# Minibinder substitutions against a Salmonella enterica DsbA family protein

Target sequence: MTLNKTVTSDVQENTTIVEFFSFYCPPCYFFSQKLGIDNAIRDSLPAGQKMVKYHAGFLGELGDELTRAWSVAMVAGLEERVEPLLFDAVMVSRTLKTPEDIRAVFVKAGLSAEEYDRMLTSQEVAS

Starting binder: NPIIFFSFGFSREEMEKMAKTPEGAEEYKKMKDYYSDFVNSEKFDFYKNLSESEKKIVKLILPFQKKQYEKIFLQ

The two are predicted to dock like this:
């Protein structure tokens, strides 16, 4: 069973495992940030195999925006840098209020605002 | 084919609310079947045919999924 069959059909062949999560999901926060299970999974992968995480957009006011932003993170290779920052902004400091707040996280992670905005447009055309 | 899992979960109340419409009841059944299949995965031949690394990964996830299944569907 999957949340989105289209997303499942796009998974690359060298992928051992797919995880679905949300930044608005407290169990997801606990699973990845506190228990460290994502890292344990990555350490268990055979050489050349990967774990892919997809964001489900149905939770929270910025759910769809965060799904698009997560796609930018995956394309830019910024997942490990932005994931803890986004979880913190949603779950701990509770400061993630607008799409501009998401962009600021990516700027902090080393992607310029212009590049982030350009990649968001590219994702819409590619979809 | 990759192993697919969900790290998110709903409260029992959210799942019961979802089940009140025909569309939501269908999703409820899919979610329950997903968790039940995952929690019982070690009993199935498809698990026995997994690679050793895939079995190790399932074993890392399984305690979390058992907790979610119990939280949502068992009383």
């Amino acid at each position: 069973m999957t949340l989105n069959k289209t997303v499942t059909s796009d998974v690359q062949e060298n992928t051992t495992i797919v995880e679905f999560f949300s930044f608005y999901c407290p169990p997801c926060y606990f699973f990845s940030q506190k228990l460290g299970i994502d890292n344990a999974i990555r350490d268990s992968l055979p050489a050349g195999q990967k774990m892919v995480k997809y964001h489900a957009g149905f939770l929270g006011e910025l759910g769809d925006e965060l799904t698009r932003a997560w796609s930018v993170a995956m394309v830019a290779g910024l997942e490990e840098r932005v994931e803890p920052l986004l979880f913190d902004a949603v779950m701990v400091s509770r400061t993630l209020k607008t799409p501009e707040d998401i962009r600021a996280v990516f700027v902090k992670a080393g992607l310029s605002a212009e590049e982030y905005d350009r990649m968001l447009t590219s994702q819409e055309v590619a979809s | 084919n990759p192993i697919i899992f969900f790290s998110f979960g709903f409260s029992r109340e959210e799942m019961e609310k979802m089940a009140k419409t025909p569309e939501g009841a269908e999703e409820y059944k899919k979610m329950k079947d997903y968790y039940s299949d995952f929690v019982n995965s070690e009993k199935f031949d498809f698990y026995k045919n997994l690679s050793e690394s895939e079995k190790k990964i399932v074993k890392l996830i399984l305690p979390f999924q058992k907790k979610q299944y119990e939280k949502i569907f068992l009383q």

All structures and binding outcomes here are computed predictions, not measurements.

## Helix 4, the binder's strand and its flanking loops

The first candidate is I57Y, in binder helix 4, where Ile57 rests against target Ile41. The short version: likely much worse binding. The complex cannot be modelled reliably, perhaps because tyrosine is too bulky for this hydrophobic spot.

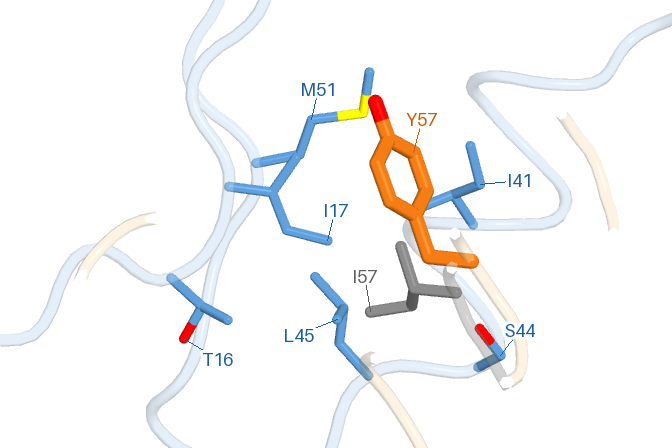
I57Y near target Ile17, Ile41 and Leu45, with the old side chain gray, the new one orange and target residues blue. Only one of the repeated predictions is pictured each time, with dashes for its possible hydrogen bonds; the text goes by what most predictions agree on, which may be fewer bonds.

F5S alters the binder's strand, where Phe5 contacts target Ile17, Glu19, Phe31 and Ile41 and pairs its backbone with target Val18 and Phe20. With this substitution, the complex is expected to form far less readily. No dependable pose emerges. Serine can make the same backbone hydrogen bonds, so losing the ring is probably the problem.

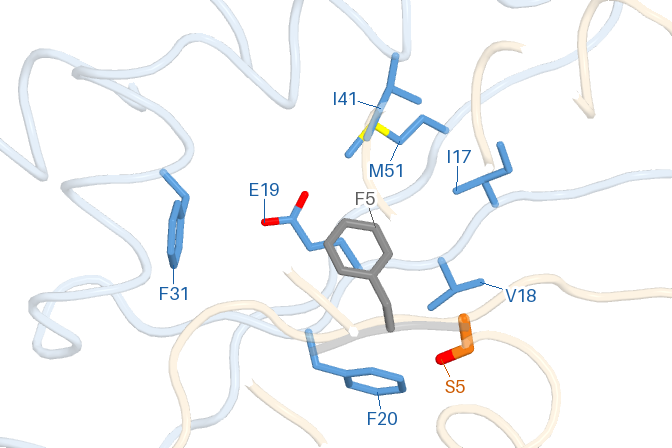
F5S among target Ile17, Glu19, Phe31 and Ile41.

F5L/F6W changes the same position along with binder Phe6, which lies against target Thr2, Leu3 and Phe20. On this prediction, the pair would make binding much weaker. The binder's placement becomes uncertain. Leucine may underfill its site, or tryptophan may crowd the next.

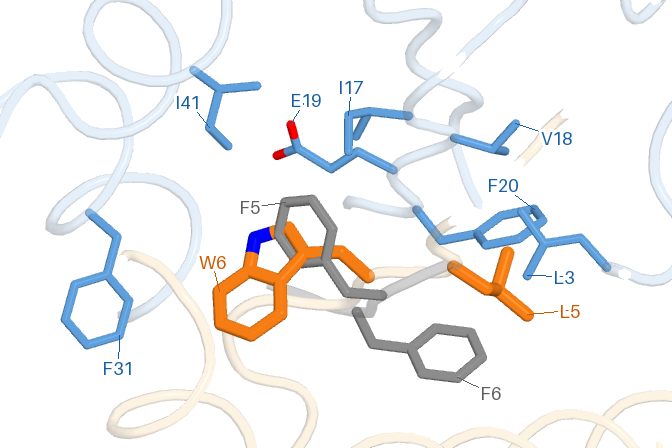
F5L/F6W with target Leu3, Phe20, Phe31 and Ile41.

S7T sits in the loop after the strand. Binder Ser7 hydrogen-bonds to target Glu19 and the Phe20 backbone, and touches target Cys28 and Phe31. Against the parent sequence, the best design so far, S7T is predicted to bind far better, and it is carried forward. Thr7 keeps the packing and backbone pairing but loses serine's other hydrogen bonds, while binder Ile57 gains target Ile17. Threonine's branched side chain may fill the site better and favor an extended backbone.

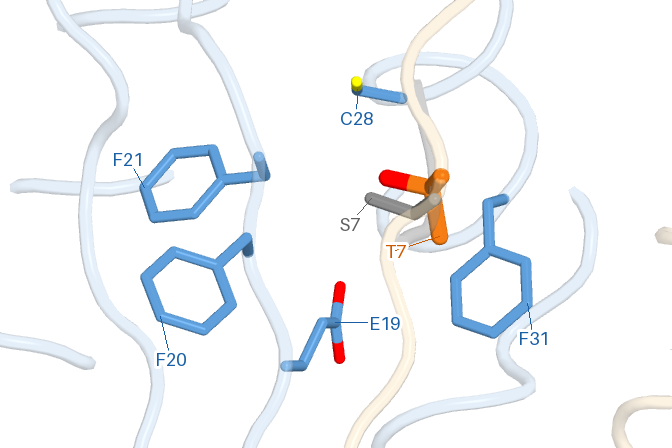
S7T beside target Glu19, Phe20, Cys28 and Phe31.

P2E/Y34N replaces binder Pro2, which meets target Thr15 and Val18 just before the strand, and binder Tyr34 in helix 2, which meets target Leu3. In short, binding is likely much worse. No reliable pose is found. Losing either proline's rigidity or tyrosine's packing could be responsible.

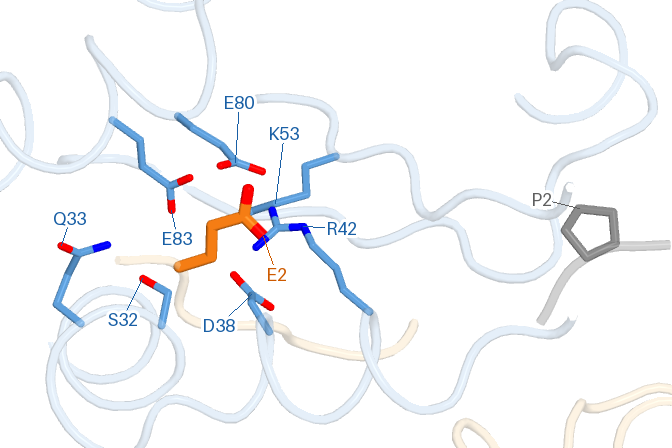
P2E, overlaid on the earlier design's pose, with target Ser32, Gln33, Asp38 and Arg42.

F64H changes a binder ring in helix 4 that covers target Pro27 and Phe31. If the binder takes this substitution, the complex is expected to form about as readily, so the parent sequence stays. His64 keeps both contacts, suggesting that a smaller, more polar ring can serve here.

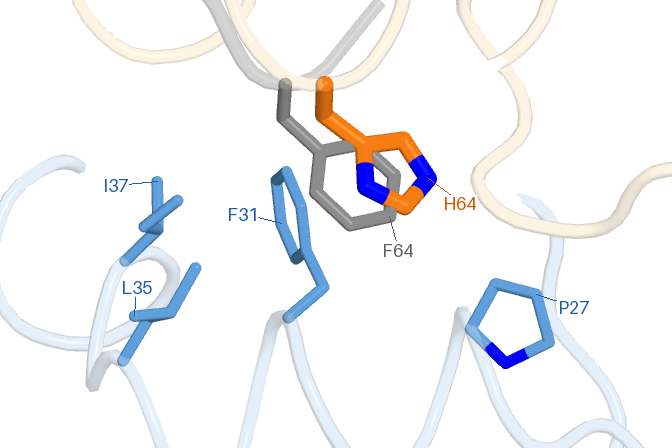
F64H against target Pro27 and Phe31.

I4E/T7S replaces the binder's strand residue Ile4, now touching target Thr2, Thr8, Val18 and Phe20, and reverts binder Thr7, which sits against target Glu19, Cys28 and Phe31. On this prediction, binding would be weaker. Binder Glu4 retains target Val18 and Phe20 and hydrogen-bonds to the target's Thr6 backbone, and binder Ser7 regains its bond to target Glu19. These polar contacts apparently do not repay the lost nonpolar bulk, though each substitution's share is unclear.

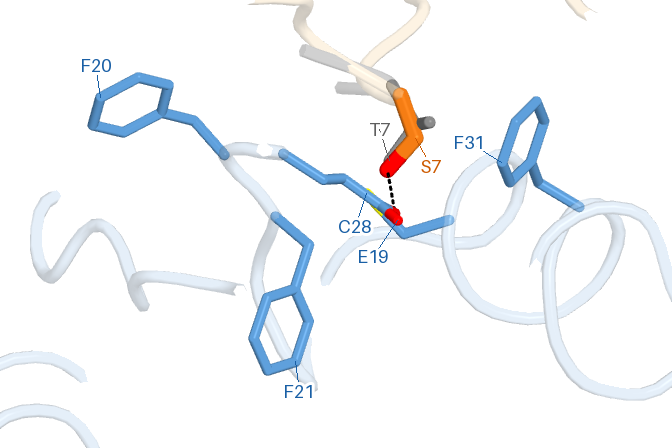
T7S beside target Glu19, Phe20, Cys28 and Phe31.

P2K/T7S combines that reversion with a lysine in place of binder Pro2, next to target Thr15 and Val18. Compared with the parent sequence, predicted binding is far worse. The binder has no trustworthy placement. The reversion probably contributes, and losing proline may loosen the start of the strand.

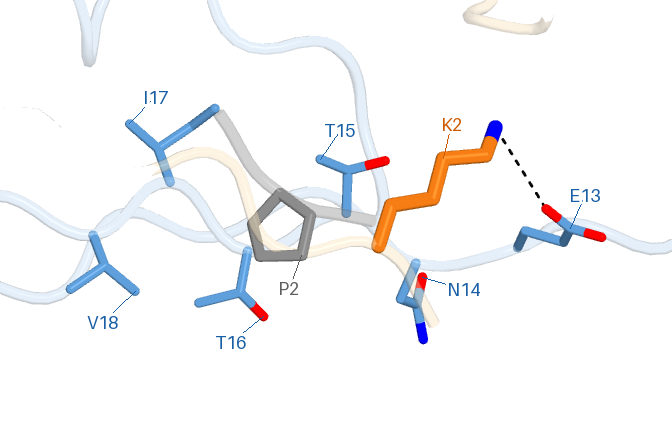
P2K near target Thr15, Thr16 and Val18.

F38E/I57M alters binder Phe38 in helix 2, which only grazes target Met1, and binder Ile57, now nestled among target Ile17, Ile41, Ser44 and Leu45. The short version: likely much worse binding. The modelled complex is too uncertain to read. Glutamate might disturb the binder's own packing, or flexible methionine might fit less snugly than isoleucine.

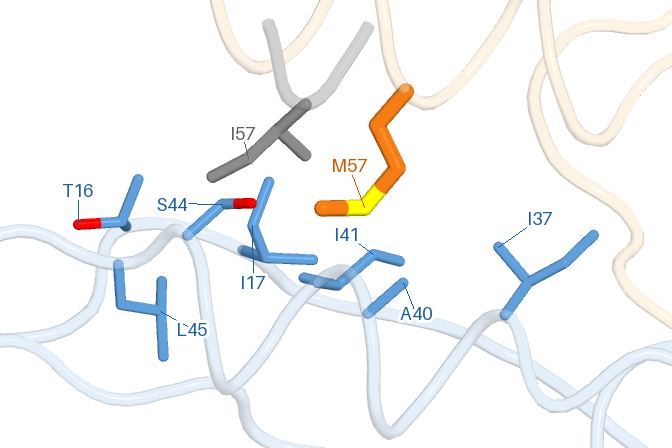
I57M, overlaid on the earlier design's pose, with target Ile17, Ile41, Ser44 and Leu45.

S53A removes the hydroxyl from binder Ser53, which touches target Pro46 from helix 4. With alanine there, the complex is expected to form about as readily, and the substitution is not kept. Ala53 makes the same contact, so the hydroxyl seems dispensable.

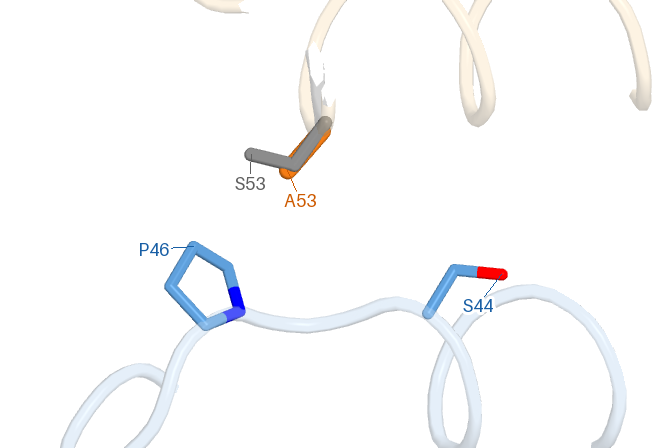
S53A beside target Ser44 and Pro46.

G9I adds a side chain in the loop after the strand, where binder Gly9 just brushes target Cys25 and Pro27. On this prediction, G9I would weaken binding. Ile9 finds no lasting target contact, and its bulk may restrict the loop for no return.

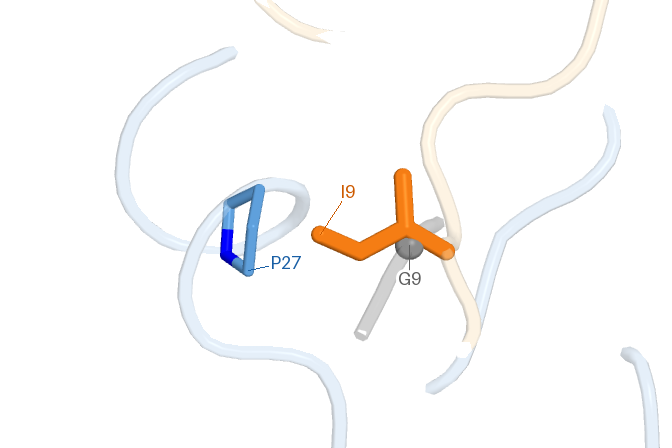
G9I near target Pro27.

F8I/G9A changes that glycine together with binder Phe8, which contacts target Phe20, Phe21, Cys25, Ala56 and Phe58. This candidate is predicted to bind better than the parent sequence and replaces it. Binder Ile8 forms a backbone hydrogen bond with target Phe20 and lies against target Phe21, Ser22, Cys25, Phe58 and Leu59, while binder Ala9 only skims target Cys25. Binder Thr7 gains hydrogen bonds to target Glu19 and the Phe20 backbone. The loop may now extend the strand pairing, but neither substitution can be credited alone.

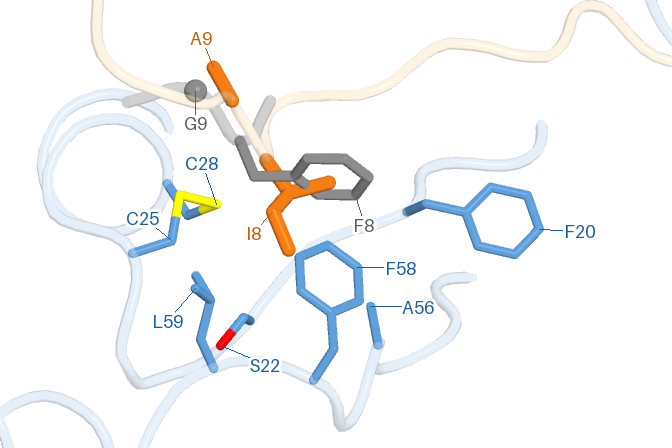
F8I/G9A with target Phe20, Ser22, Cys25, Phe58 and Leu59.

## Helix 2 and the margin of the interface

E27I lies in helix 2, where binder Glu27 has no persistent contact with the target. In brief, binding is likely worse. Ile27 does not engage the target either, and small contact shifts elsewhere do not explain the result. Trading a charge for a hydrophobic group may affect the binder's own fold.

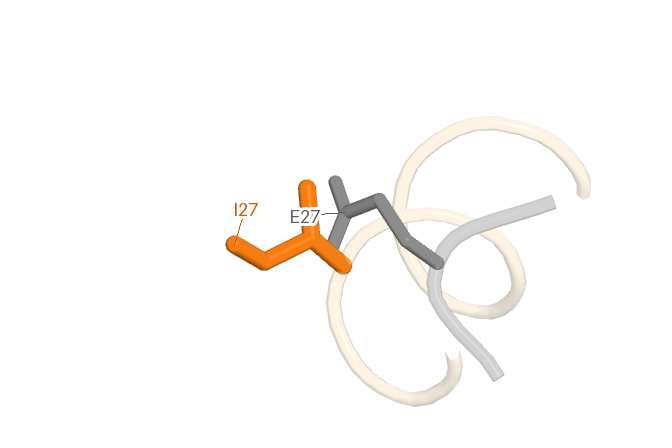
E27I, with no target residue near enough to draw.

D33E lengthens binder Asp33, another helix 2 residue that stays clear of the target. After this substitution, the complex is expected to form about as readily, and the parent sequence is retained. No contacts change, as seems reasonable for a swap that preserves charge away from the interface.

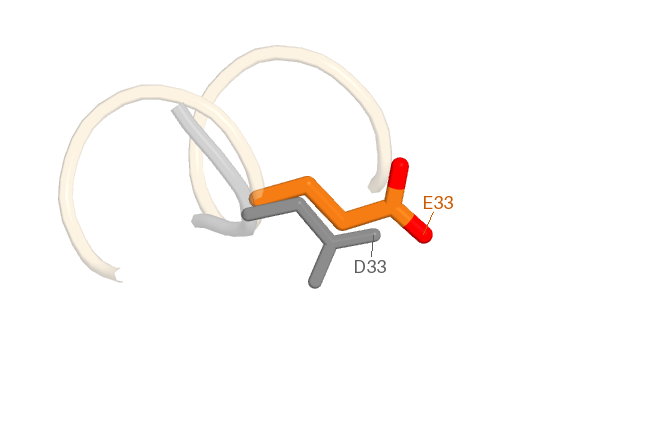
D33E, with no target residue in drawing range.

E27I/D33E combines these substitutions at two binder positions that lack steady target contacts. On this prediction, the combination would make binding much weaker. Neither new residue engages the target, and binder Phe10 picks up target Leu59. The contacts do not reveal why the pair fares worse than either substitution alone.

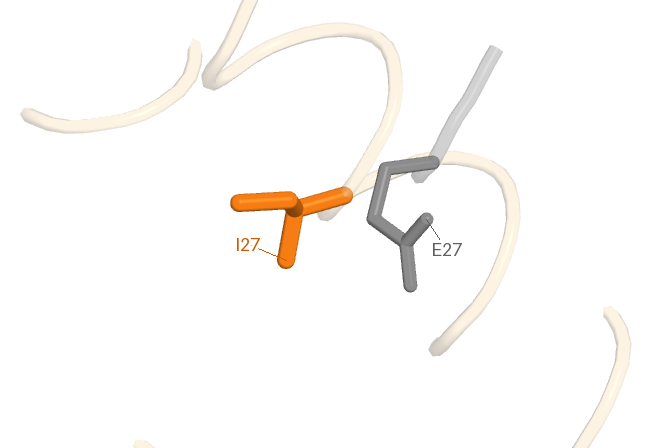
E27I in the paired candidate, with no target residue close enough to show.

Y35N replaces binder Tyr35, also in helix 2 and without a stable target contact. Relative to the parent sequence, modelled binding is far worse. Asn35 stays off the target, yet binder Ile8 loses its backbone bond to target Phe20 and trades target Ser22 and Cys25 for contacts with Phe20 and Cys28. The tyrosine may support the binding loop from within the binder.

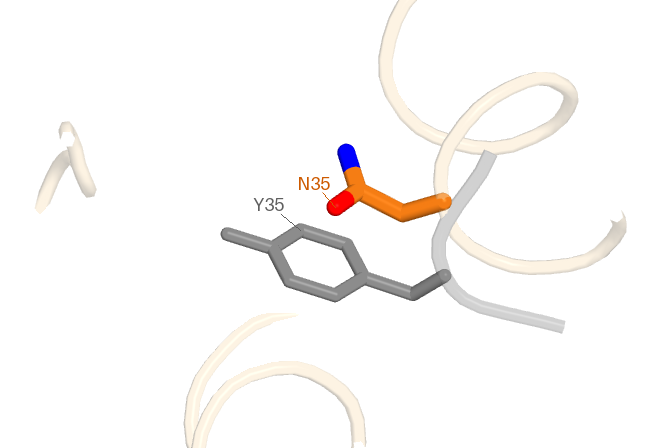
Y35N, with no target residue near enough to appear.

## The contact face of helix 4

K56Y/I61L changes binder Lys56, which leans on target Ser44, and binder Ile61, which touches target Phe31 and Ile41. The short version: likely much worse binding. Binder Tyr56 keeps target Ser44, but binder Leu61 loses target Ile41, and binder Gln68 loses target Pro27. The helix may seat differently, through either substitution or both.

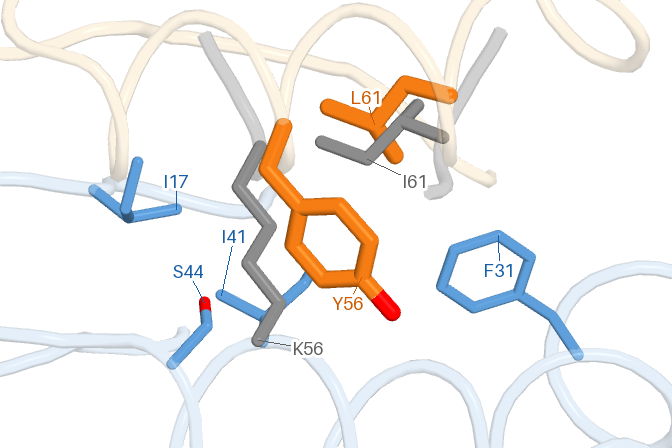
K56Y/I61L with target Ile17, Phe31, Ile41 and Ser44.

Q68W enlarges binder Gln68, which rests on target Pro27. With tryptophan there, the complex is expected to form far less readily. Trp68 keeps that contact, but binder Thr7 loses its hydrogen bond to target Glu19, and binder Ile8 its backbone bond to target Phe20. The large ring may shift the binder enough to disturb the loop.

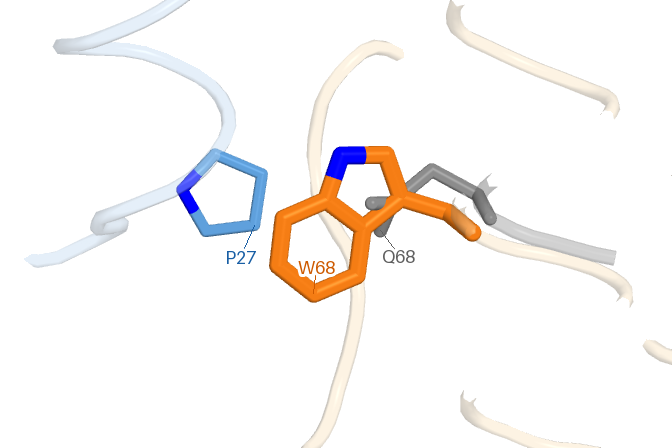
Q68W against target Pro27.

## The whole interface

The best design carries S7T/F8I/G9A. Its interface is modelled with confidence, and it is predicted to bind far better than the starting binder.

Final binder: NPIIFFTIAFSREEMEKMAKTPEGAEEYKKMKDYYSDFVNSEKFDFYKNLSESEKKIVKLILPFQKKQYEKIFLQ

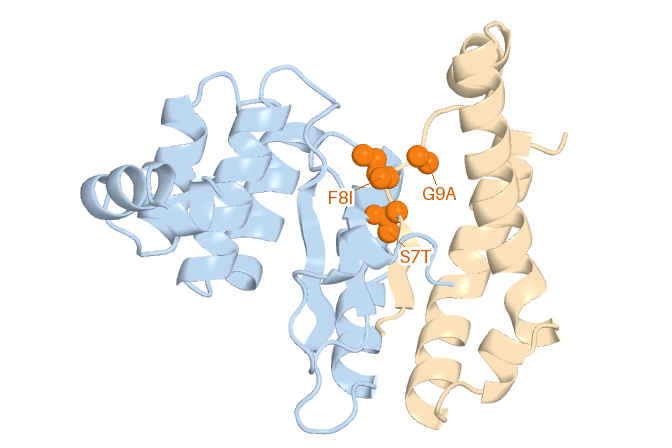
The final complex, with the target pale blue, the binder pale orange and the S7T/F8I/G9A side chains as orange spheres.

The predictions favor a binder whose backbone, at positions 3, 5, 7 and 8, pairs with target Thr16, Val18 and Phe20. Along that stretch, they favor phenylalanine at binder position 5 to reach target Ile17, Phe31 and Ile41, threonine over serine at 7, and isoleucine at 8 together with a small residue at 9.

In binder helix 4, they favor keeping the aliphatic Ile57, Leu60 and Ile61 around target Ile41, although position 60 is untested and 61 is varied only in a pair. Binder position 64 accepts either a phenylalanine or a histidine ring, and 53 either serine or alanine.

They argue against tyrosine at binder position 57, tryptophan at 68, isoleucine at 9 and serine at 5. Replacing binder Pro2 or putting glutamate at 4 also looks risky, on the evidence of paired substitutions. Binder Glu27 and Tyr35 are best kept as well, since even residues without steady target contacts can affect predicted binding.